# A helical minibinder against a nuclear transport factor 2 family protein

The surface this binder covers, on a bacterial protein of the nuclear transport factor 2 family, consists of a helix and the strands and loops beside it. It is largely polar, with several acidic side chains. The binder is a 70-residue minibinder that presents two helices to it.

Target sequence: MNTNKSILEKANLAVTNGDNEGFLDHCTEDVIWHFIGDQKIEGKEAVRQYMQETYLEPPQFDVEDLIAEGDLVTAVGKIALKDESGEQIKYDYCDVWRFRDGKMCELRAFVLVS

Starting binder sequence: LSPAEIRARIAILLEESQRLTQISIGLDAEEKEVEPGSEEAQAIQAREQEILQIKRAILRERRRLMRMLQ

Structure prediction before any mutation:
């Protein structure tokens, strides 16, 4: 039996291996990605487009804390994304995921360049 | 530029990126209606690649402007 924590961990493993669809299989069709202070991306198709736009290579996660309560799972740590020059850009992040029926339906992401 | 002017430019760029995303979603749907490997499928894929490159340029500029607000 998978908990919401385990579902998030499986989804993140898929995306770090370059499998964006493996991540998206754990999302609802109406999933929302809200990058606080930046933009809100609504719907699985729009999120797919964002992942293609942003993930030049698979993102790398260093999860420091993973906290679950009710329908929420919060991950705190560091993420690295490669830019077009080939440099890894490091961010401090806090992702608050809301689950509905074992699928991710909302992300509130707080992302700061380190 | 003032912070208000920077925010206005960021918003305009975001709107354009969102418009391009809707076009790409429509092209994905259109591609499902044509034969894989056809000239039509290749044209759709080329258009999607053009849109992707434009969106990446928009993302770079939005990030640059966001840093000016920090």
């Amino acid at each position: 039996m998978n908990t919401n924590k385990s579902i998030l961990e499986k989804a993140n493993l898929a995306v770090t291996n370059g499998d964006n669809e493996g991540f998206l299989d754990h999302c609802t069709e109406d999933v929302i990605w809200h990058f606080i202070g930046d933009q809100k991306i609504e719907g699985k198709e729009a999120v797919r487009q964002y992942m293609q736009e942003t993930y030049l290579e698979p993102p790398q996660f260093d999860v420091e804390d993973l906290i679950a309560e009710g329908d929420l799972v919060t991950a705190v740590g560091k993420i690295a994304l490669k830019d077009e020059s080939g440099e890894q850009i490091k961010y401090d992040y806090c992702d608050v995921w809301r689950f509905r029926d074992g699928k991710m339906c909302e992300l509130r992401a707080f992302v700061l360049v380190s | 530029l003032s912070p208000a002017e920077i925010r206005a430019r960021i918003a305009i760029l975001l709107e354009e990126s969102q418009r391009l995303t809707q076009i790409s979603i429509g092209l994905d749907a259109e591609e499902k209606e044509v034969e894989p490997g056809s000239e039509e499928a290749q044209a759709i894929q080329a258009r999607e690649q053009e849109i992707l490159q434009i969106k990446r340029a928009i993302l770079r500029e939005r990030r640059r402007l966001m840093r000016m607000l920090q």

At the start, the binder's first helix meets target Q39, E45, A46 and Q49, while its second spans target D38, Q49, Q52, E53, L56 and E84. Each candidate is compared with the parent sequence, meaning the best design up to that point. All structures and effects of mutations here come from computational prediction, and none is measured. Mutated positions always belong to the binder.

## 1. S to T at position 24

Changing S to T at position 24, in the first helix, ranks worse. The serine only grazes target Q49, whereas threonine, with its added methyl group, rests against it. Binder L59 also shifts from target E53 to T54. These contacts do not explain the decline, and the serine stays.

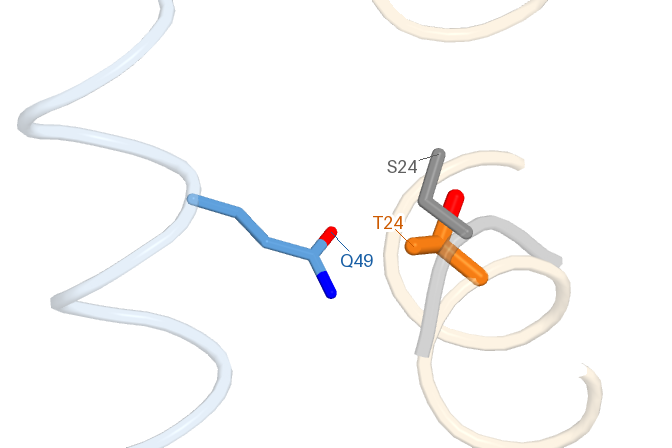
S to T at position 24 beside target Q49, with the old side chain in gray, the new one in orange and the target in blue. The close-ups each come from a single predicted structure, whose polar contacts are dashed; the description keeps to bonds found in a majority of the models.

## 2. I to L at position 10

The mutation I to L at position 10 is predicted to improve binding. Neither side chain makes a lasting contact with the target, and binder L59 loses its contact with target E53, so the interface offers no explanation. Leucine generally suits helices better than isoleucine and may steady the first helix. This candidate becomes the parent sequence.

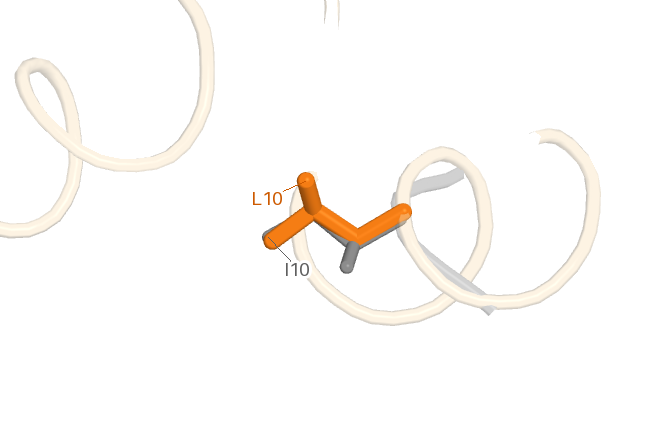
I to L at position 10, with no target residue near enough to draw.

## 3. R to Y at positions 60 and 62

With R to Y at both positions 60 and 62, predicted affinity is far lower. In the parent sequence, these second-helix arginines form salt bridges, R60 with target E84 and R62 with target D38. The candidate cannot be placed on the target with confidence. Losing positive charge opposite acidic residues is a plausible cause, though the two mutations cannot be judged separately. Both arginines are kept.

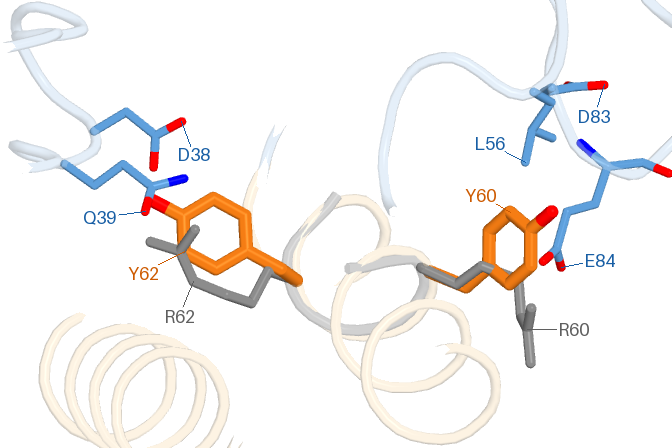
R to Y at positions 60 and 62, laid onto the earlier pose near target D38, Q39, L56, D83 and E84.

## 4. L to I at position 52

The candidate with L to I at position 52 ranks far worse. The leucine, in the second helix, lies against target E53, while the isoleucine version has no reliable binding pose. Isoleucine is the same size but branches next to the backbone, which suggests that shape matters here. Leucine remains.

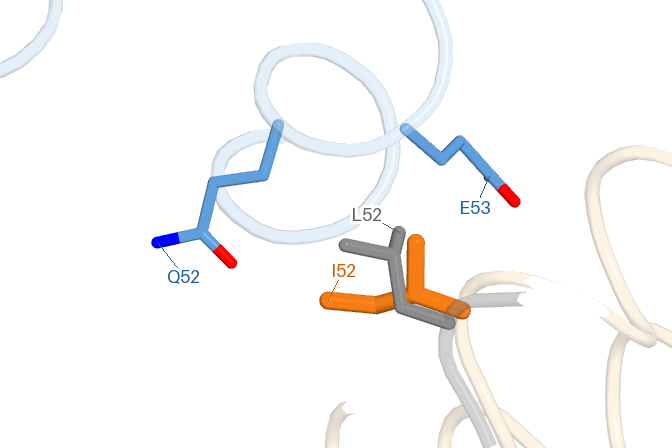
L to I at position 52, with target Q52 and E53.

## 5. M to K at position 66

Predicted affinity is higher with M to K at position 66, near the end of the second helix. Methionine merely rests against target D38, but lysine forms a salt bridge with it, alongside the one from binder R62. Binder R63 also gains contact with target I89. Replacing a hydrophobic neighbor of the carboxylate with a positive one probably accounts for the gain, and K66 is carried forward.

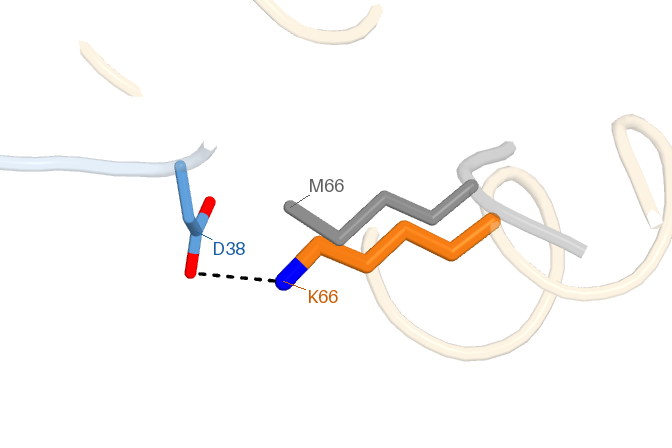
M to K at position 66, opposite target D38.

## 6. E to K at position 33

Mutating E to K at position 33 leaves the ranking about the same. Neither residue at this first-helix site is in steady contact with the target. Extra positive charge apparently does little here, even though the target surface is acidic. The parent sequence keeps E33.

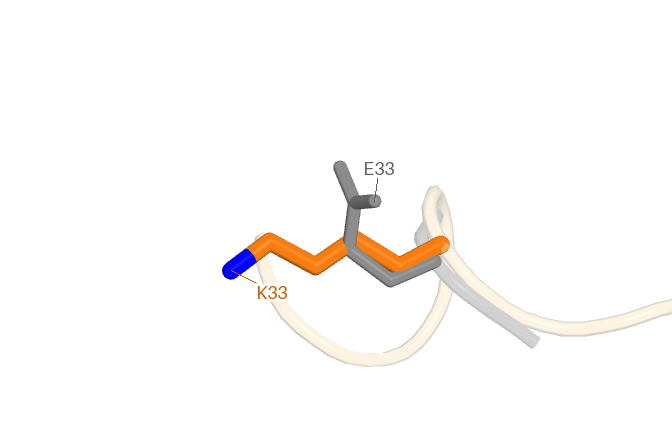
E to K at position 33, with no target residue within drawing range.

## 7. R to A at position 62 and K to R at position 66

Combining R to A at position 62 with K to R at position 66 is predicted to impair binding severely. Both original residues form salt bridges with target D38, and the candidate's placement is too uncertain to assign new contacts. Alanine cannot pair with a carboxylate while arginine still could, so position 62 is the likelier cause, but neither mutation is tested alone. Both are dropped.

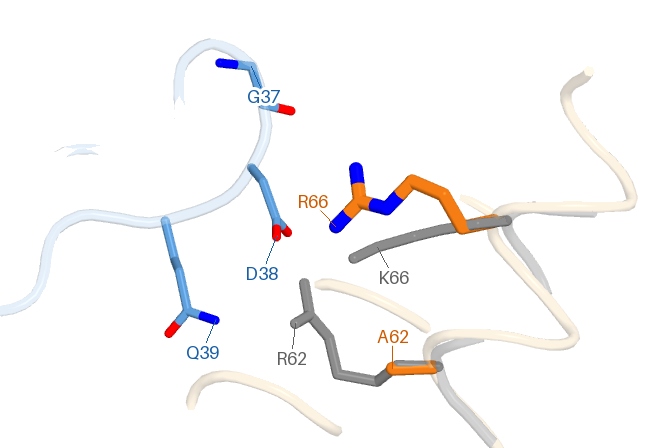
R to A at position 62 and K to R at position 66, overlaid on the earlier pose by target G37, D38 and Q39.

## 8. E to K at position 48 and K to R at position 55

The second-helix pair E to K at position 48 and K to R at position 55 ranks better. Position 48 has no steady target contact before or after. Binder K55 hydrogen-bonds to target Q49 and lies against E53. Arginine keeps those interactions and adds a salt bridge with E53, along with packing against Q49 and a hydrogen bond to its backbone. Binder I25 also comes to touch target Q49.

Arginine's broad guanidinium group can serve several acceptors at once, making it the more obvious contributor, although the charge reversal at position 48 may also help. Both mutations enter the parent sequence.

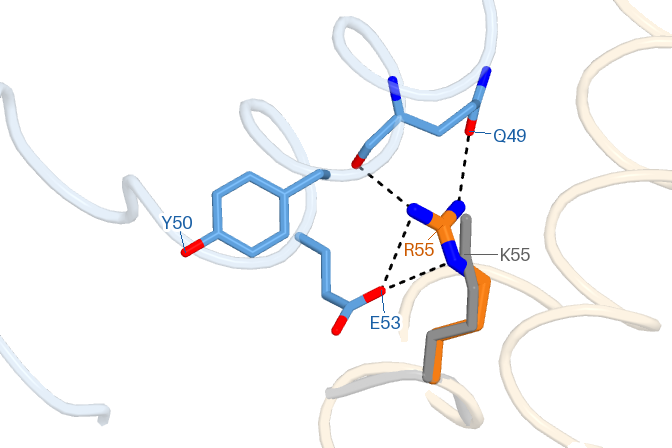
K to R at position 55, among target Q49, Y50 and E53.

## 9. I to L at position 25

Predicted affinity falls sharply with I to L at position 25. This first-helix isoleucine sits against target E45, A46 and Q49, and with leucine no dependable pose emerges. The patch seems to need isoleucine's particular shape, since an equally large hydrophobic residue does not substitute. I25 is retained.

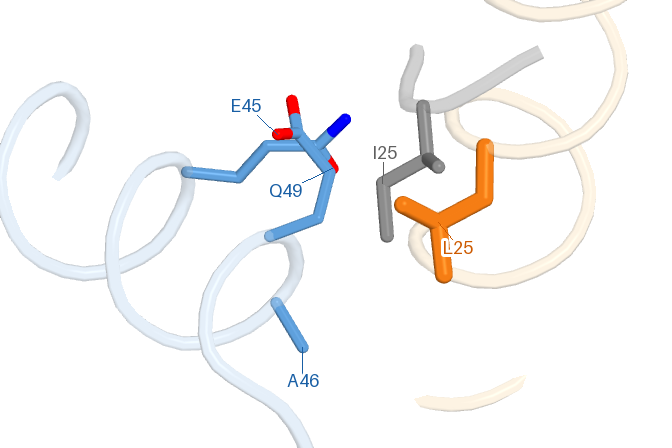
I to L at position 25, facing target E45, A46 and Q49.

## 10. Q to R at position 18

The mutation Q to R at position 18, in the first helix, ranks much worse. Glutamine only brushes target K40, whereas arginine hydrogen-bonds to its backbone. That new bond does not explain the loss, though placing a positive charge near a lysine might. The parent sequence is unchanged.

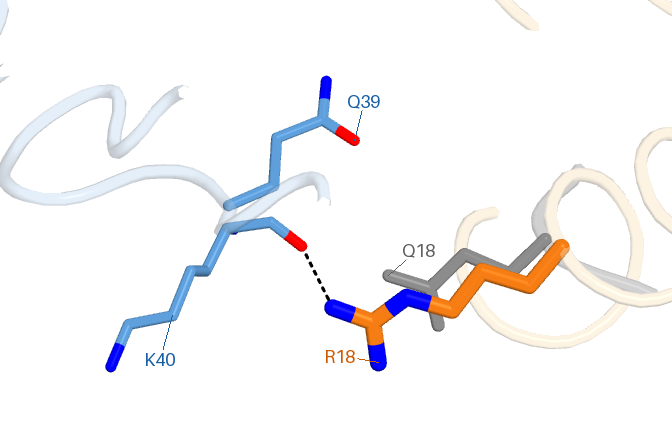
Q to R at position 18, near target Q39 and K40.

## 11. T to Q at position 21

Changing T to Q at position 21 is predicted to impair binding greatly. The threonine, in the first helix, nestles against target Q49. Glutamine instead lies on target A46 and hydrogen-bonds to its backbone. Binder S24 gains a hydrogen bond to target Q49, but binder I25 and R55 stop packing against that residue, and R55 loses its bond to the Q49 backbone. The longer side chain appears to disturb the arrangement around Q49, and T21 stays.

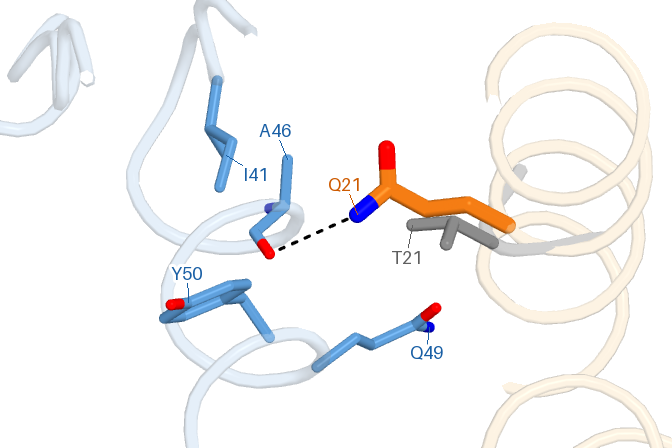
T to Q at position 21, with target I41, A46, Q49 and Y50.

## 12. I to V at position 25 and K to Y at position 66

A candidate carrying I to V at position 25 and K to Y at position 66 ranks far worse. Its pose is unreliable. Valine has one carbon fewer to cover target E45, A46 and Q49, and tyrosine lacks the charge for the salt bridge with target D38. Either change or both could be responsible, and neither is kept.

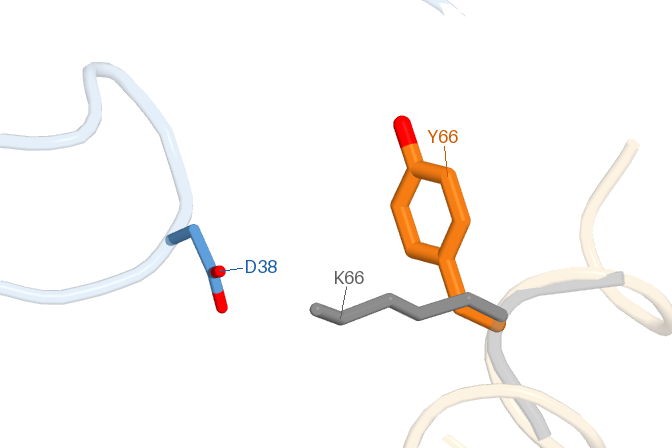
K to Y at position 66, superimposed on the earlier pose beside target D38.

## 13. R to Q at position 55

With R to Q at position 55, predicted affinity is much lower. Glutamine still touches target E53 and hydrogen-bonds to it, but the salt bridge and all of arginine's contacts with target Q49 disappear. Binder I25 also loses contact with target Q49, and binder R56 no longer packs against E53. A shorter, neutral side chain seems unable to link the two target residues. R55 is retained.

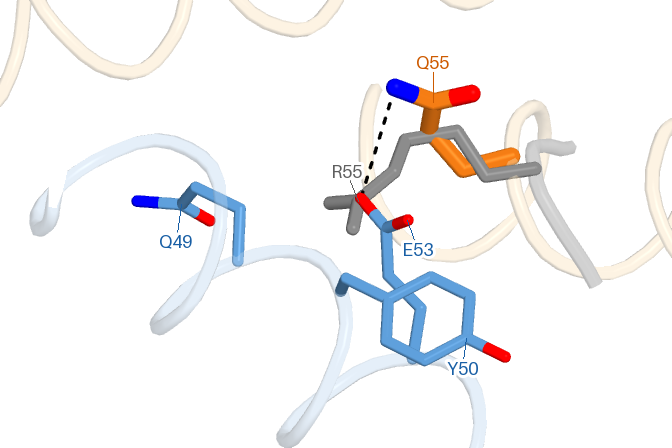
R to Q at position 55, beside target Q49, Y50 and E53.

## 14. S to V at position 17 and R to H at position 55

Together, S to V at position 17 and R to H at position 55 rank far worse. In the parent sequence, first-helix S17 only skims target E53, while R55 engages both Q49 and E53. The candidate has no trustworthy pose. Histidine is short and mostly uncharged, so the result fits that of glutamine at position 55, but valine near the E53 carboxylate may contribute. Both mutations are discarded.

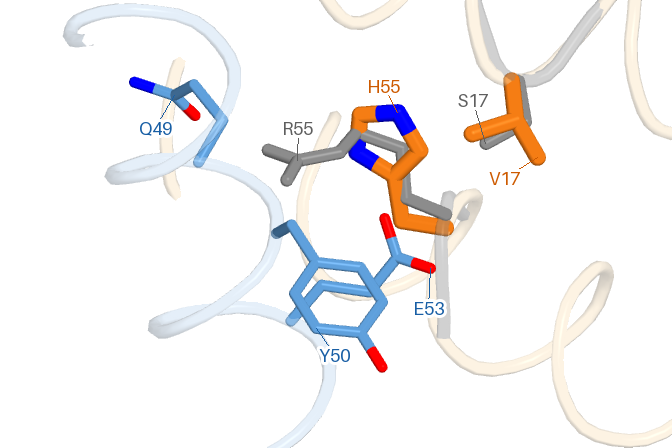
S to V at position 17 and R to H at position 55, placed on the earlier pose with target Q49, Y50 and E53.

## 15. R to E at position 56

Reversing the charge with R to E at position 56 is predicted to impair binding drastically. This second-helix arginine hydrogen-bonds to the backbone of target Q52 and E53 and lies against target E53 and L56. With glutamate, the binder's placement becomes uncertain. Glutamate cannot donate hydrogen bonds to backbone carbonyls and is probably repelled by the nearby acidic residues. The arginine stays.

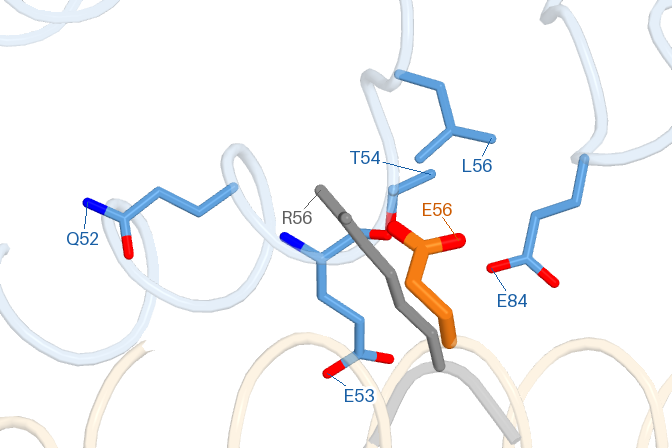
R to E at position 56, laid over the earlier pose near target Q52, E53, T54, L56 and E84.

## 16. L to Y at position 52

Predicted affinity is far lower for L to Y at position 52. Like leucine, tyrosine lies against target E53. However, binder R56 loses its hydrogen bond to the target Q52 backbone and gains a salt bridge with E84, while binder I25 loses contact with target Q49. The bulky ring may push its neighbors out of place. L52 is kept.

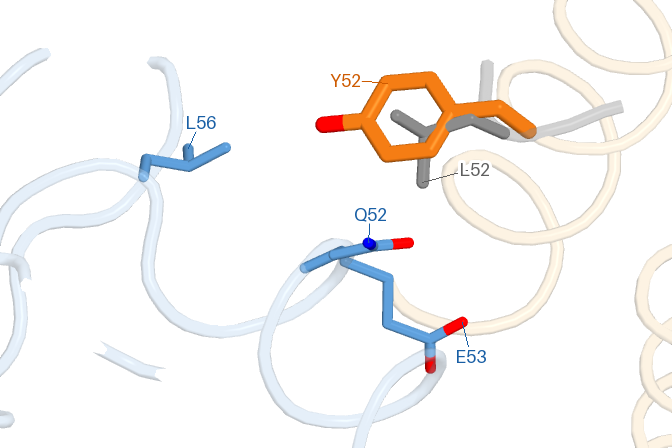
L to Y at position 52, with target Q52, E53 and L56.

## 17. L to I at position 52

The mutation L to I at position 52, now made in the updated parent sequence, again ranks far worse. Isoleucine gives up leucine's contact with target E53 and only grazes Q52. Binder S24 settles against target Q49, and binder R63 leaves target I89. Taken with the tyrosine result, this suggests that the site needs both leucine's size and its shape. The mutation is not adopted.

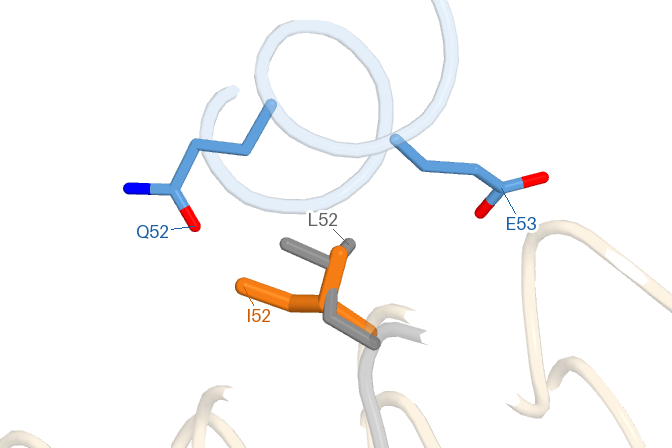
L to I at position 52, next to target Q52 and E53.

## 18. R to K at position 60

The candidate with R to K at position 60 ranks about level with the parent sequence. Arginine lies against target E84 and forms a salt bridge with it, whereas lysine hardly reaches it. That bridge therefore seems dispensable, at least while the position stays positive. The parent sequence keeps R60.

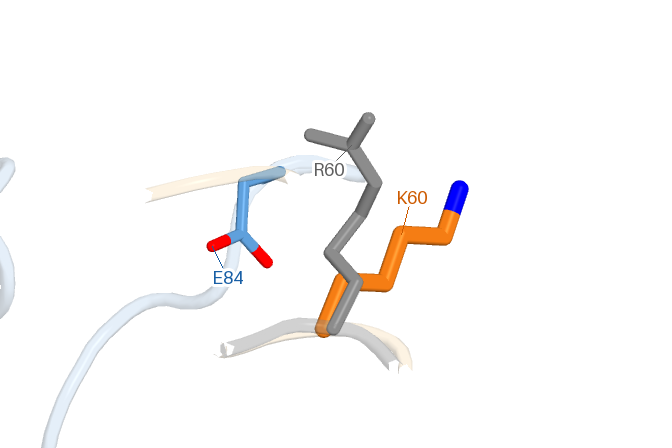
R to K at position 60, opposite target E84.

## The best design

The best design is candidate 8, which carries I to L at position 10, E to K at position 48, K to R at position 55 and M to K at position 66. It ranks far better than the starting binder, and its interface is predicted with confidence.

Final binder sequence: LSPAEIRARLAILLEESQRLTQISIGLDAEEKEVEPGSEEAQAIQARKQEILQIRRAILRERRRLKRMLQ

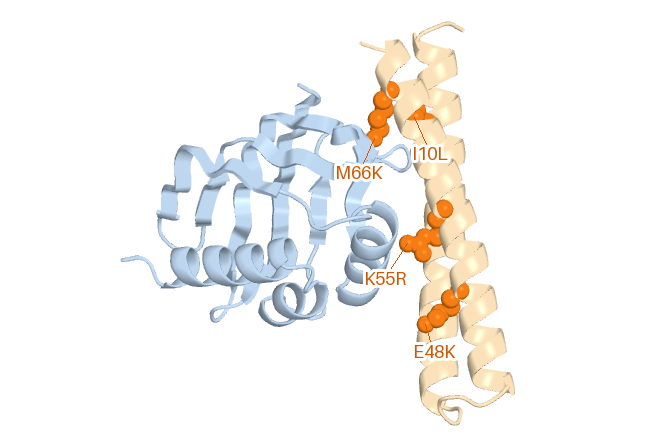
The whole final complex, with the target in pale blue, the binder in pale orange and side chains that differ from the start as orange spheres.

## What this target wants from a binder

The predictions favor positive side chains placed where they can reach acceptors on the target. Binder R55 links target Q49 and E53, and binder R56 holds the backbone at target Q52 and E53. Binder K66 pairs with target D38, as does R62, though the latter's importance is inferred only from double mutations. Position 60 accepts arginine or lysine.

They also favor closely fitting uncharged residues against the target helix: a small threonine at position 21, isoleucine at 25 and leucine at 52. Binder L14 on target Q39, D28 on Q49 and R63 on I89 complete the modelled interface, but are untested. Away from the target, leucine is preferred to isoleucine at position 10.

The predictions argue against reshaping or enlarging the side chains at positions 21, 25 and 52, a shorter neutral residue at 55, glutamate at 56, arginine at 18 and threonine at 24. A new contact or added positive charge is not enough by itself, and the best-ranked design preserves the network around target Q49 and E53.